The surface that this binder covered on a eukaryotic fructose-bisphosphatase combined one face of a helix with neighbouring strands and loops. Much of it was hydrophobic, with charged side chains along the helix. The binder was a nanobody, and both chains are numbered sequentially here, without an antibody numbering scheme. All structures and changes in binding came from computational prediction, and none was measured.

Target sequence: MQEHPLQGEEQKKLDVLSNEVFVKALVSSGRTCVLVSEENEEAIFVDPALRGKYCVCFDPLDGSSNIDCGVSIGTIFGIYMIKDKDNVSLEDVLQPGTHMLAAGYCMYGSSCTLVLSTGNGVNGFTLDPSLGEFILTHPNIKIPKKGKIYSVNEGNARNWDGPTTKYVEKCKFPQDGSSPKSLRYIGSVLYEVFPMSFLMEQAGGQAFTGKQRALELAPTKLHDRSPVFLGSYHDVEEIKALYASESSSA

Starting nanobody: QVQLVESGGGSVQAGGSLRLSCAASGSTFTFVIAAWFRQAPGKGREGVAVIIAYPLYTDAVKGRFTISQDNAKNTLYLQMNSLKPEDTAMYYCAAIARKQGSPSSSSSSSYIYWGQGTQVTVSS

Modelled complex:
Amino acid sequence: MQEHPLQGEEQKKLDVLSNEVFVKALVSSGRTCVLVSEENEEAIFVDPALRGKYCVCFDPLDGSSNIDCGVSIGTIFGIYMIKDKDNVSLEDVLQPGTHMLAAGYCMYGSSCTLVLSTGNGVNGFTLDPSLGEFILTHPNIKIPKKGKIYSVNEGNARNWDGPTTKYVEKCKFPQDGSSPKSLRYIGSVLYEVFPMSFLMEQAGGQAFTGKQRALELAPTKLHDRSPVFLGSYHDVEEIKALYASESSSA
Amino acid sequence: QVQLVESGGGSVQAGGSLRLSCAASGSTFTFVIAAWFRQAPGKGREGVAVIIAYPLYTDAVKGRFTISQDNAKNTLYLQMNSLKPEDTAMYYCAAIARKQGSPSSSSSSSYIYWGQGTQVTVSS
Repeated sequence: MQEHPLQGEEQKKLDVLSNEVFVKALVSSGRTCVLVSEENEEAIFVDPALRGKYCVCFDPLDGSSNIDCGVSIGTIFGIYMIKDKDNVSLEDVLQPGTHMLAAGYCMYGSSCTLVLSTGNGVNGFTLDPSLGEFILTHPNIKIPKKGKIYSVNEGNARNWDGPTTKYVEKCKFPQDGSSPKSLRYIGSVLYEVFPMSFLMEQAGGQAFTGKQRALELAPTKLHDRSPVFLGSYHDVEEIKALYASESSSA
Repeated sequence: QVQLVESGGGSVQAGGSLRLSCAASGSTFTFVIAAWFRQAPGKGREGVAVIIAYPLYTDAVKGRFTISQDNAKNTLYLQMNSLKPEDTAMYYCAAIARKQGSPSSSSSSSYIYWGQGTQVTVSS
């Protein structure tokens, strides 16, 4: 009876609860001074008595409703250090991704996996539920110079521009029999594009907006969004070439 | 069609304990994220506890309630100790779960599911 009309509203309740418990954990850690969450319109400034020196930008429950391989639910995060934790402002949060210290994501499914970089490559961990600890299971993850590595969000395919359309068509039916490669999505800069772009670059891939290196974006609002192409070095070079040709034609 | 069914509700005096269960019926599926919510009379539905990699709790129940799951039985539990009259509510389980899908691509669809609720009444 109550299956379809309320599902979106009920998903929001779970997102709210998950955000609440993540915020409380981050505040109580004593390591943070400001938080940015997809679920909060404004930045959360930590009580001075509990402040640490880090800013954490995160998406507590990122849903991949646009991925045909199934829905992947996860947490995406990026971490900055704030120079003066006692005088934190919105300007300290709105930084380019090139200033990020660490980024990661957790994927939730039949197991829980954490992919993390602190700027020295990318490592993968798997939660051992009997121990309650993450075990290093995939050290030093590298993206091949060409070929599909990660799932990406295609939810906005019908809003794609000309060069993106050409690249997607090339990936749907590869002539060499290989699997489809990297894909494009539109995401929130601070807690989706920057963390995923950081991880991609640390693993030897690239992240490109259609105009510039994704980590070089200069966000002006907490919830700014941007297109991003994530993929192997050569796949993203093909995308850059398509955008260069479209600029010449225009 | 997957349904979540809560059980274990009832009436208890303050200081007592109850254990709620939430079992999946229908097709086989795997819990991805699981939670308990409650709704007191005249109030909105609020979160109580969630499992996202680890059990996490709201302040109102931390230290008194324990969320857990038994993956072999596809069952979620809420152990409620030191109950207070303020805990009186309809309790709902909710889950994001992966429905057993096509074997051809290892892909599956995930949906949010809600139970119909079980009443917990705590008298002073």

In the starting model, the nanobody's Phe37, Val50, Leu56 and Ile96 lay along the target's helical residues Leu14, Leu17 and Val21. Its Val32, Ile33 and Ile52 met the target's Tyr108. Salt bridges joined binder Arg45 to target Glu10 and binder Asp59 to target Lys24. Each mutant was built from and compared with the reference, meaning the best design so far, which was initially this one.

The first mutant, Thr30Val/Leu56Pro/Thr58Ser, had a large predicted loss. In the reference, Thr30 touched the target's Ser110, Leu56 rested on its Val21, and Thr58 grazed its Leu17 and Glu20. The mutant could not be placed reliably on the target. Proline restricts the backbone and may have distorted CDR2, but no single mutation could be blamed.

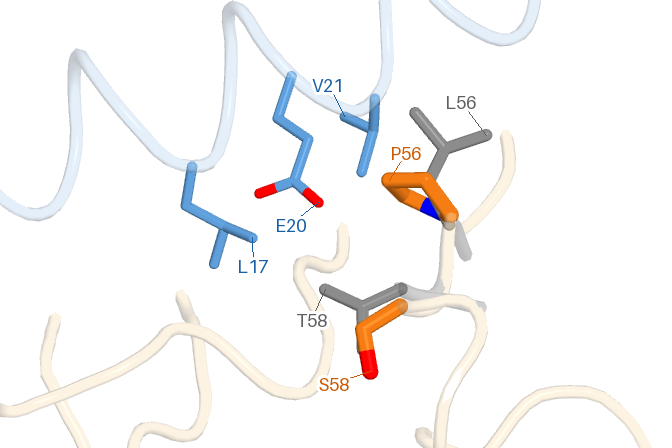
Leu56Pro and Thr58Ser, overlaid on the reference pose near target Leu17, Glu20 and Val21, with old side chains gray, new ones orange and target residues blue. Each close-up shows one of several predicted models, with close polar atoms joined by dashes; the description keeps to bonds found in a majority of the models.

For Thr58Tyr/Ile96Asp/Ile112Thr, the predicted effect was strongly negative. Ile96 had sat against the target's Leu14 and Ile73, and Ile112 against its Gln7, Gln11 and Leu14. No convincing complex emerged. Burying an aspartate among hydrocarbon side chains is costly, although the bulkier residue at 58 or the more polar one at 112 could also have been responsible.

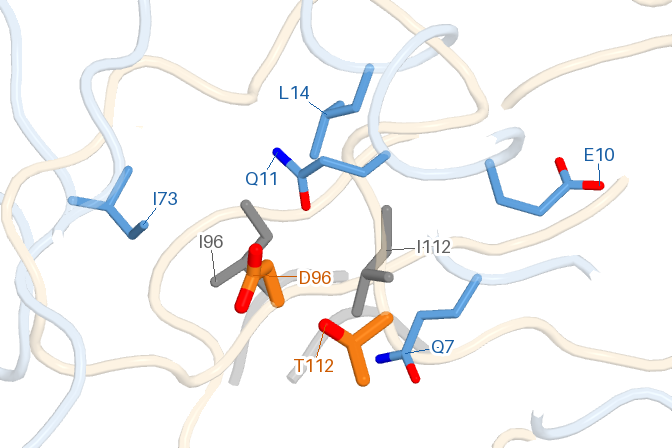
Ile112Thr and Ile96Asp, overlaid on the reference pose near target Gln7, Gln11, Leu14 and Ile73.

Ile52Ser/Leu56Ile/Tyr111His was predicted to bind much worse. Ile52 had occupied the space between the target's Ser18, Phe22 and Tyr108, Leu56 had covered its Val21, and Tyr111 had only brushed its Gln7. The mutant's position was uncertain. A small, polar serine would plausibly leave the aromatic surface poorly covered, but that mutation was not tested alone.

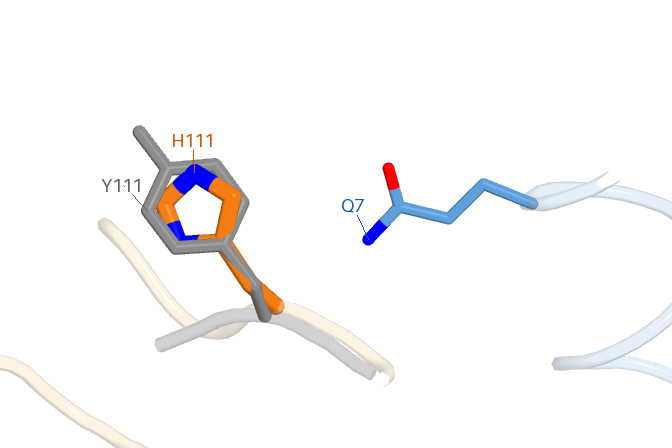
Tyr111His, overlaid on the reference pose beside target Gln7.

Ser108Asn/Ser110Val/Ile112Asn, all in CDR3, brought a large predicted loss. The binder's Ser108 had just reached the target's Gly70 and Val71, and the binder's Ser110 had no persistent partner. Of the three, Ile112 had been the most engaged, so making it polar was a possible cause, though the model offered no dependable arrangement to inspect. The starting design remained the reference.

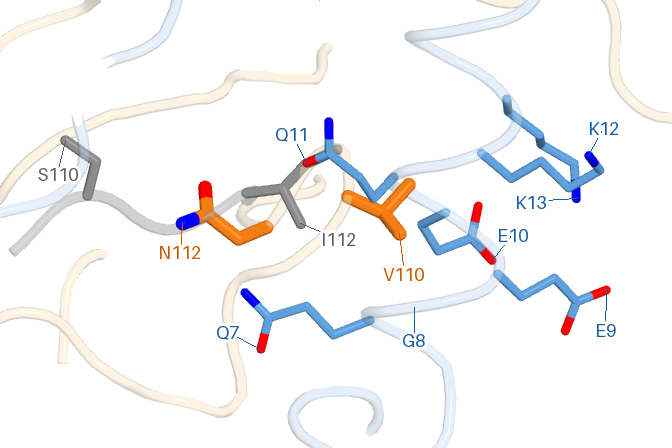
Ile112Asn and Ser110Val, overlaid on the reference pose near the target stretch from Gln7 to Lys13.

Ile112Leu gave a predicted gain. Where isoleucine had met the target's Gln7, Gln11 and Leu14, leucine kept a clear contact only with Gln11, so the contacts did not explain the result. Leucine is similarly hydrophobic but branches farther from the backbone, which may have eased the fit beside the helix. This mutant became the reference.

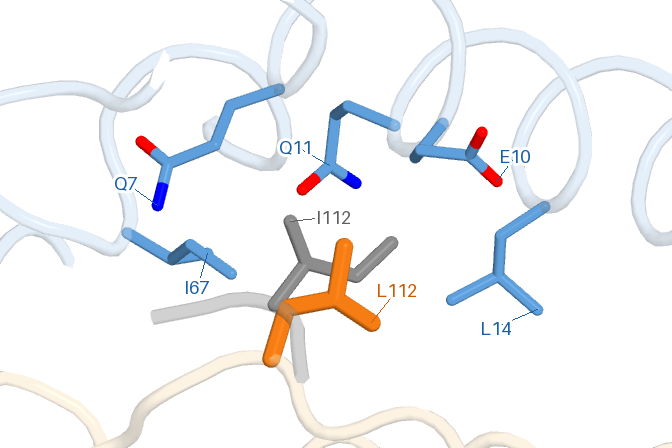
Ile112Leu with target Gln7, Glu10, Gln11, Leu14 and Ile67.

With Ile33Arg, the predicted effect was strongly negative. In the reference, this CDR1 isoleucine nestled against the target's Leu14 and Leu61, whereas the mutant found no trustworthy binding position. Arginine is long and charged, and leucines offer it neither a countercharge nor side-chain hydrogen bonds. This single mutation suggested that the site needed a nonpolar occupant.

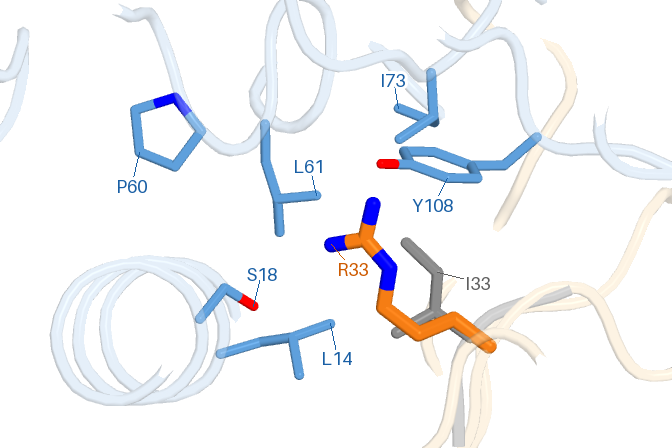
Ile33Arg, overlaid on the reference pose among target Leu14, Leu61, Ile73 and Tyr108.

Arg98Ser left predicted binding about the same. The arginine had only skimmed the target's Ser110, and the serine made no lasting contact. Its charge and length apparently contributed little at this edge of the interface. The reference kept Arg98.

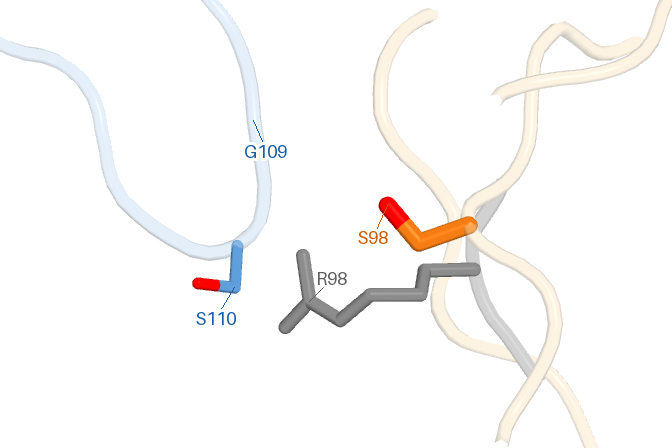
Arg98Ser near target Gly109 and Ser110.

Tyr54Leu was predicted to bind better. Tyrosine had formed a hydrogen bond with the backbone of the target's Gly132, and leucine made a nonpolar contact with that residue instead. Elsewhere, the binder's Ser110 gained a backbone-to-backbone hydrogen bond with the target's Ile67. Either change might have helped, and the tyrosine's bond was evidently dispensable in the model. The reference now carried Leu54 and Leu112.

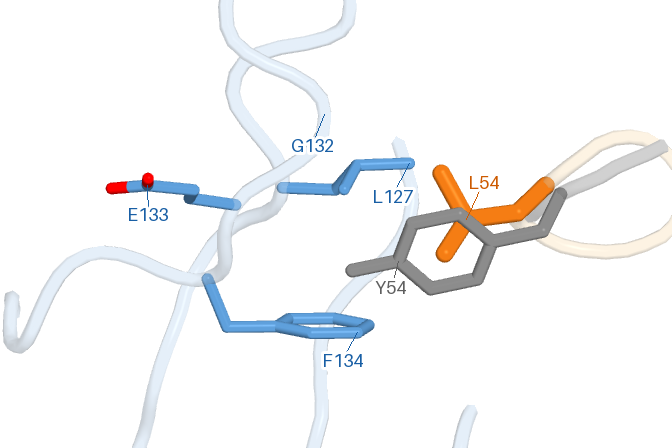
Tyr54Leu with target Leu127, Gly132, Glu133 and Phe134.

Ile33Leu/Ile52Leu/Tyr111Leu produced a predicted loss. Leu33 kept the contact with the target's Leu61 but no longer reached its Leu14, while Leu52 retained all of isoleucine's partners. Tyr111 had lain against the target's Asp68, which Leu111 only grazed. The binder's Ser109 also lost its contact with Asp68, although its Ala53 gained one with the target's Phe134. Looser packing at 33 or 111 could have accounted for the outcome, and the mutant was set aside.

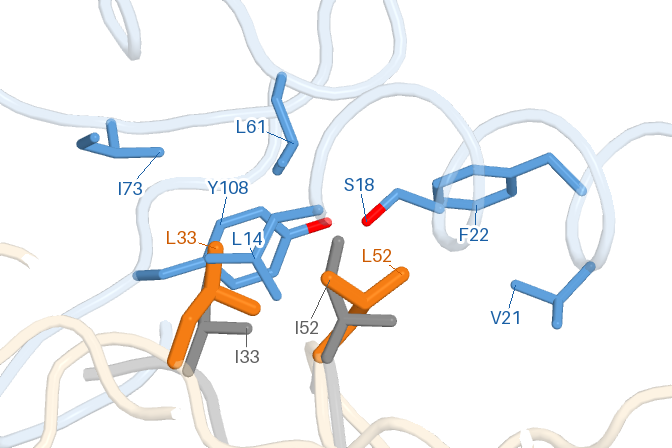
Ile52Leu and Ile33Leu with target Leu14, Ser18, Phe22, Leu61 and Tyr108.

The predicted effect of Tyr57His was negative. Tyrosine had made slight contact with the target's Val21, while the histidine formed a hydrogen bond through its backbone to the target's Lys24. An added bond thus did not guarantee improvement, and the contacts left the result unexplained. Tyrosine, which was retained, may have helped support CDR2.

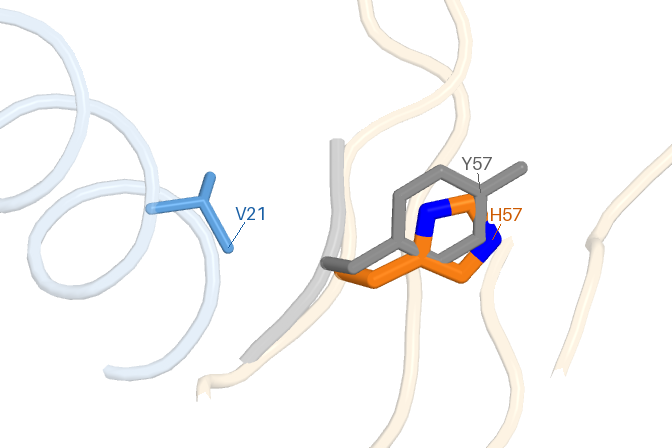
Tyr57His beside target Val21.

Thr58Phe led to a large predicted loss. Threonine had been resting against the target's Glu20, and with phenylalanine the model could not settle on a complex. A bulky ring may have crowded the helix or sat poorly beside the carboxylate. The earlier mutant containing Thr58Tyr fitted this reading, although it carried other mutations too.

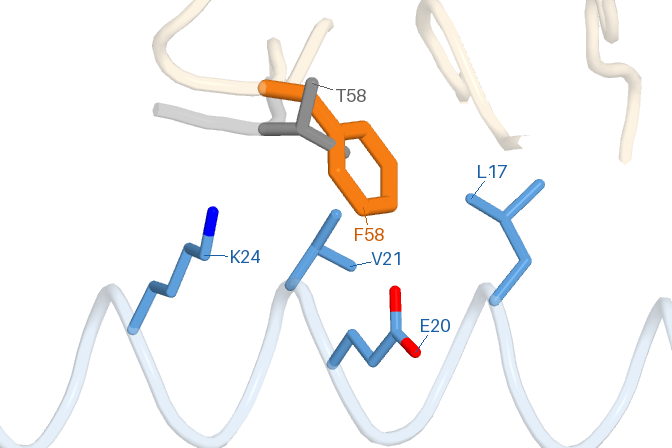
Thr58Phe with target Leu17, Glu20, Val21 and Lys24.

Ser108Gly made essentially no difference to predicted binding. Both residues lay at the limit of contact with the target's Gly70, so the side chain probably mattered little. The binder's Thr58 lost its contact with target Glu20, and its Ser109 lost both packing and a hydrogen bond with target Asp68, without evident cost. The reference was unchanged.

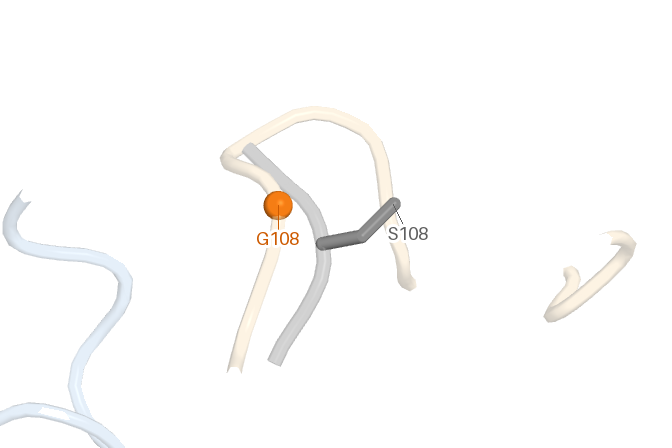
Ser108Gly, with no target residue near enough to be drawn.

For Ser110Asn, the predicted effect was neutral. Asparagine preserved the backbone hydrogen bond to the target's Ile67 and added packing against it, while the binder's Ser109 and Tyr111 lost their contacts with the target's Asp68. These changes may have offset each other, and the mutation was not adopted here.

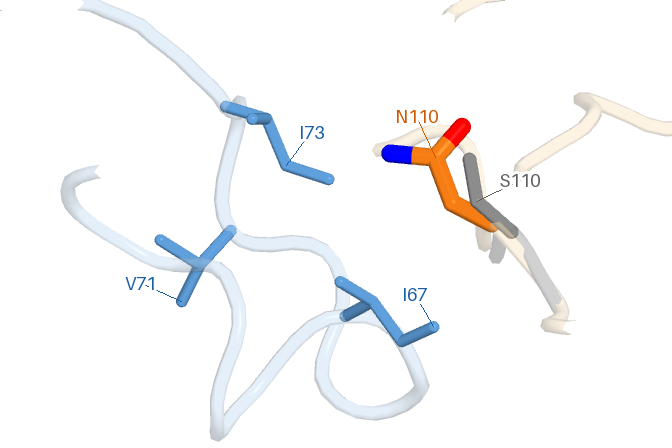
Ser110Asn with target Ile67, Val71 and Ile73.

Leu112Lys was predicted to bind far worse. Leucine lay against the target's Glu10 and Gln11 in the reference, and the lysine mutant had no well-defined place on the target. A nearby glutamate might seem to invite a positive charge, but glutamate and glutamine also have nonpolar stems. Covering those stems was probably what suited leucine to this position.

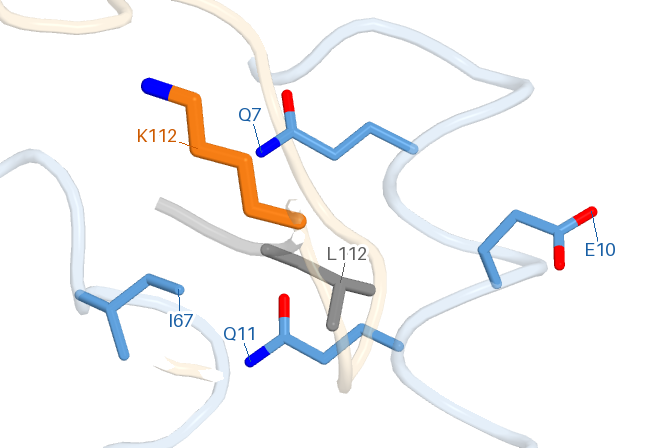
Leu112Lys, overlaid on the reference pose near target Gln7, Glu10, Gln11 and Ile67.

Ile52Leu on its own gave no appreciable predicted change. Leucine met the target's Ser18, Phe22 and Tyr108 just as isoleucine had. The binder's Ala53 gained a contact with target Phe134, and its Thr58 lost one with target Glu20. This tolerance suggested that the earlier Ile33Leu/Ile52Leu/Tyr111Leu result owed more to position 33, position 111 or the combination. The reference kept Ile52.

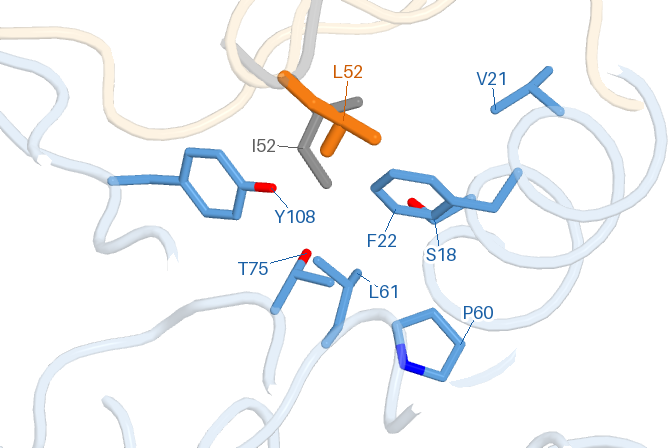
Ile52Leu with target Ser18, Val21, Phe22, Leu61 and Tyr108.

Ile52Met/Ala53Gly/Ser110Asn yielded a predicted gain. Methionine kept the contacts with the target's Ser18, Phe22 and Tyr108. Like alanine, Gly53 lightly touched the target's Tyr108, Cys112 and Leu127, but it no longer reached Phe134. Asn110 lacked the backbone hydrogen bond to target Ile67, and the contacts of binder Ile33 with target Leu14 and binder Ser109 with target Asp68 disappeared. The contacts therefore did not explain the improvement. Ser110Asn alone had been neutral, so a flexible methionine and a glycine may have let CDR2 settle better, but neither was isolated. This mutant became the reference.

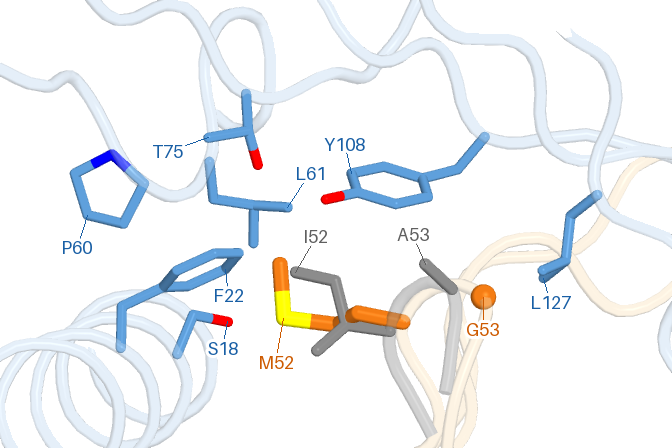
Ile52Met and Ala53Gly with target Ser18, Phe22, Leu61, Tyr108 and Leu127.

That design was the best overall, carrying Ile52Met/Ala53Gly/Tyr54Leu/Ser110Asn/Ile112Leu. It showed a large predicted gain over the starting nanobody, and its interface was modelled with confidence.

Final nanobody: QVQLVESGGGSVQAGGSLRLSCAASGSTFTFVIAAWFRQAPGKGREGVAVIMGLPLYTDAVKGRFTISQDNAKNTLYLQMNSLKPEDTAMYYCAAIARKQGSPSSSSSSNYLYWGQGTQVTVSS

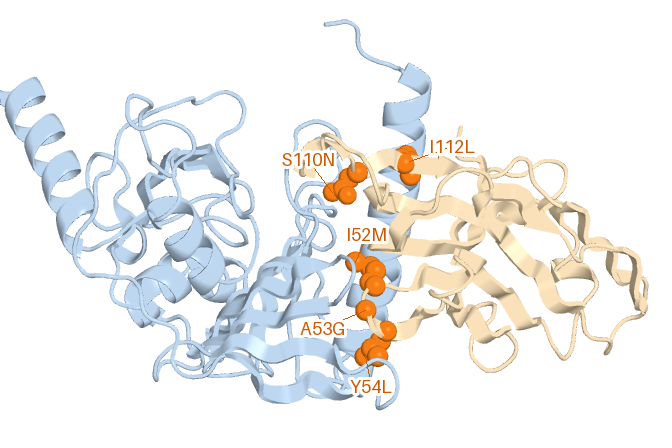
The whole final complex, with the target pale blue, the binder pale orange and side chains that differ from the start shown as orange spheres.

Overall, the predictions favored well-fitted hydrophobic side chains over this target's helix and the adjoining patch. On the binder, that meant isoleucine at 33 against target Leu61 and Tyr108, leucine at 54 against Leu127 and Gly132, and leucine at 112 against Glu10 and Gln11. Position 52, facing target Phe22 and Tyr108, accepted isoleucine or leucine, and held methionine beside Gly53 in the best design. The binder's Phe37, Val50, Leu56, Ile96 and Trp114 covered the helix, while Arg45 and Asp59 paired with target Glu10 and Lys24, although none of these was varied alone.

The predictions disfavored a positive charge at binder position 33 or 112, an aromatic ring in place of Thr58, and histidine in place of Tyr57. Combinations that put polar residues at 52, 96 or 112 also fared badly, with the individual causes unresolved. Binder positions 98, 108 and 110 tolerated their single mutations with little effect. On this surface, the modelled fit of nonpolar side chains appeared to be a better guide than added hydrogen bonds.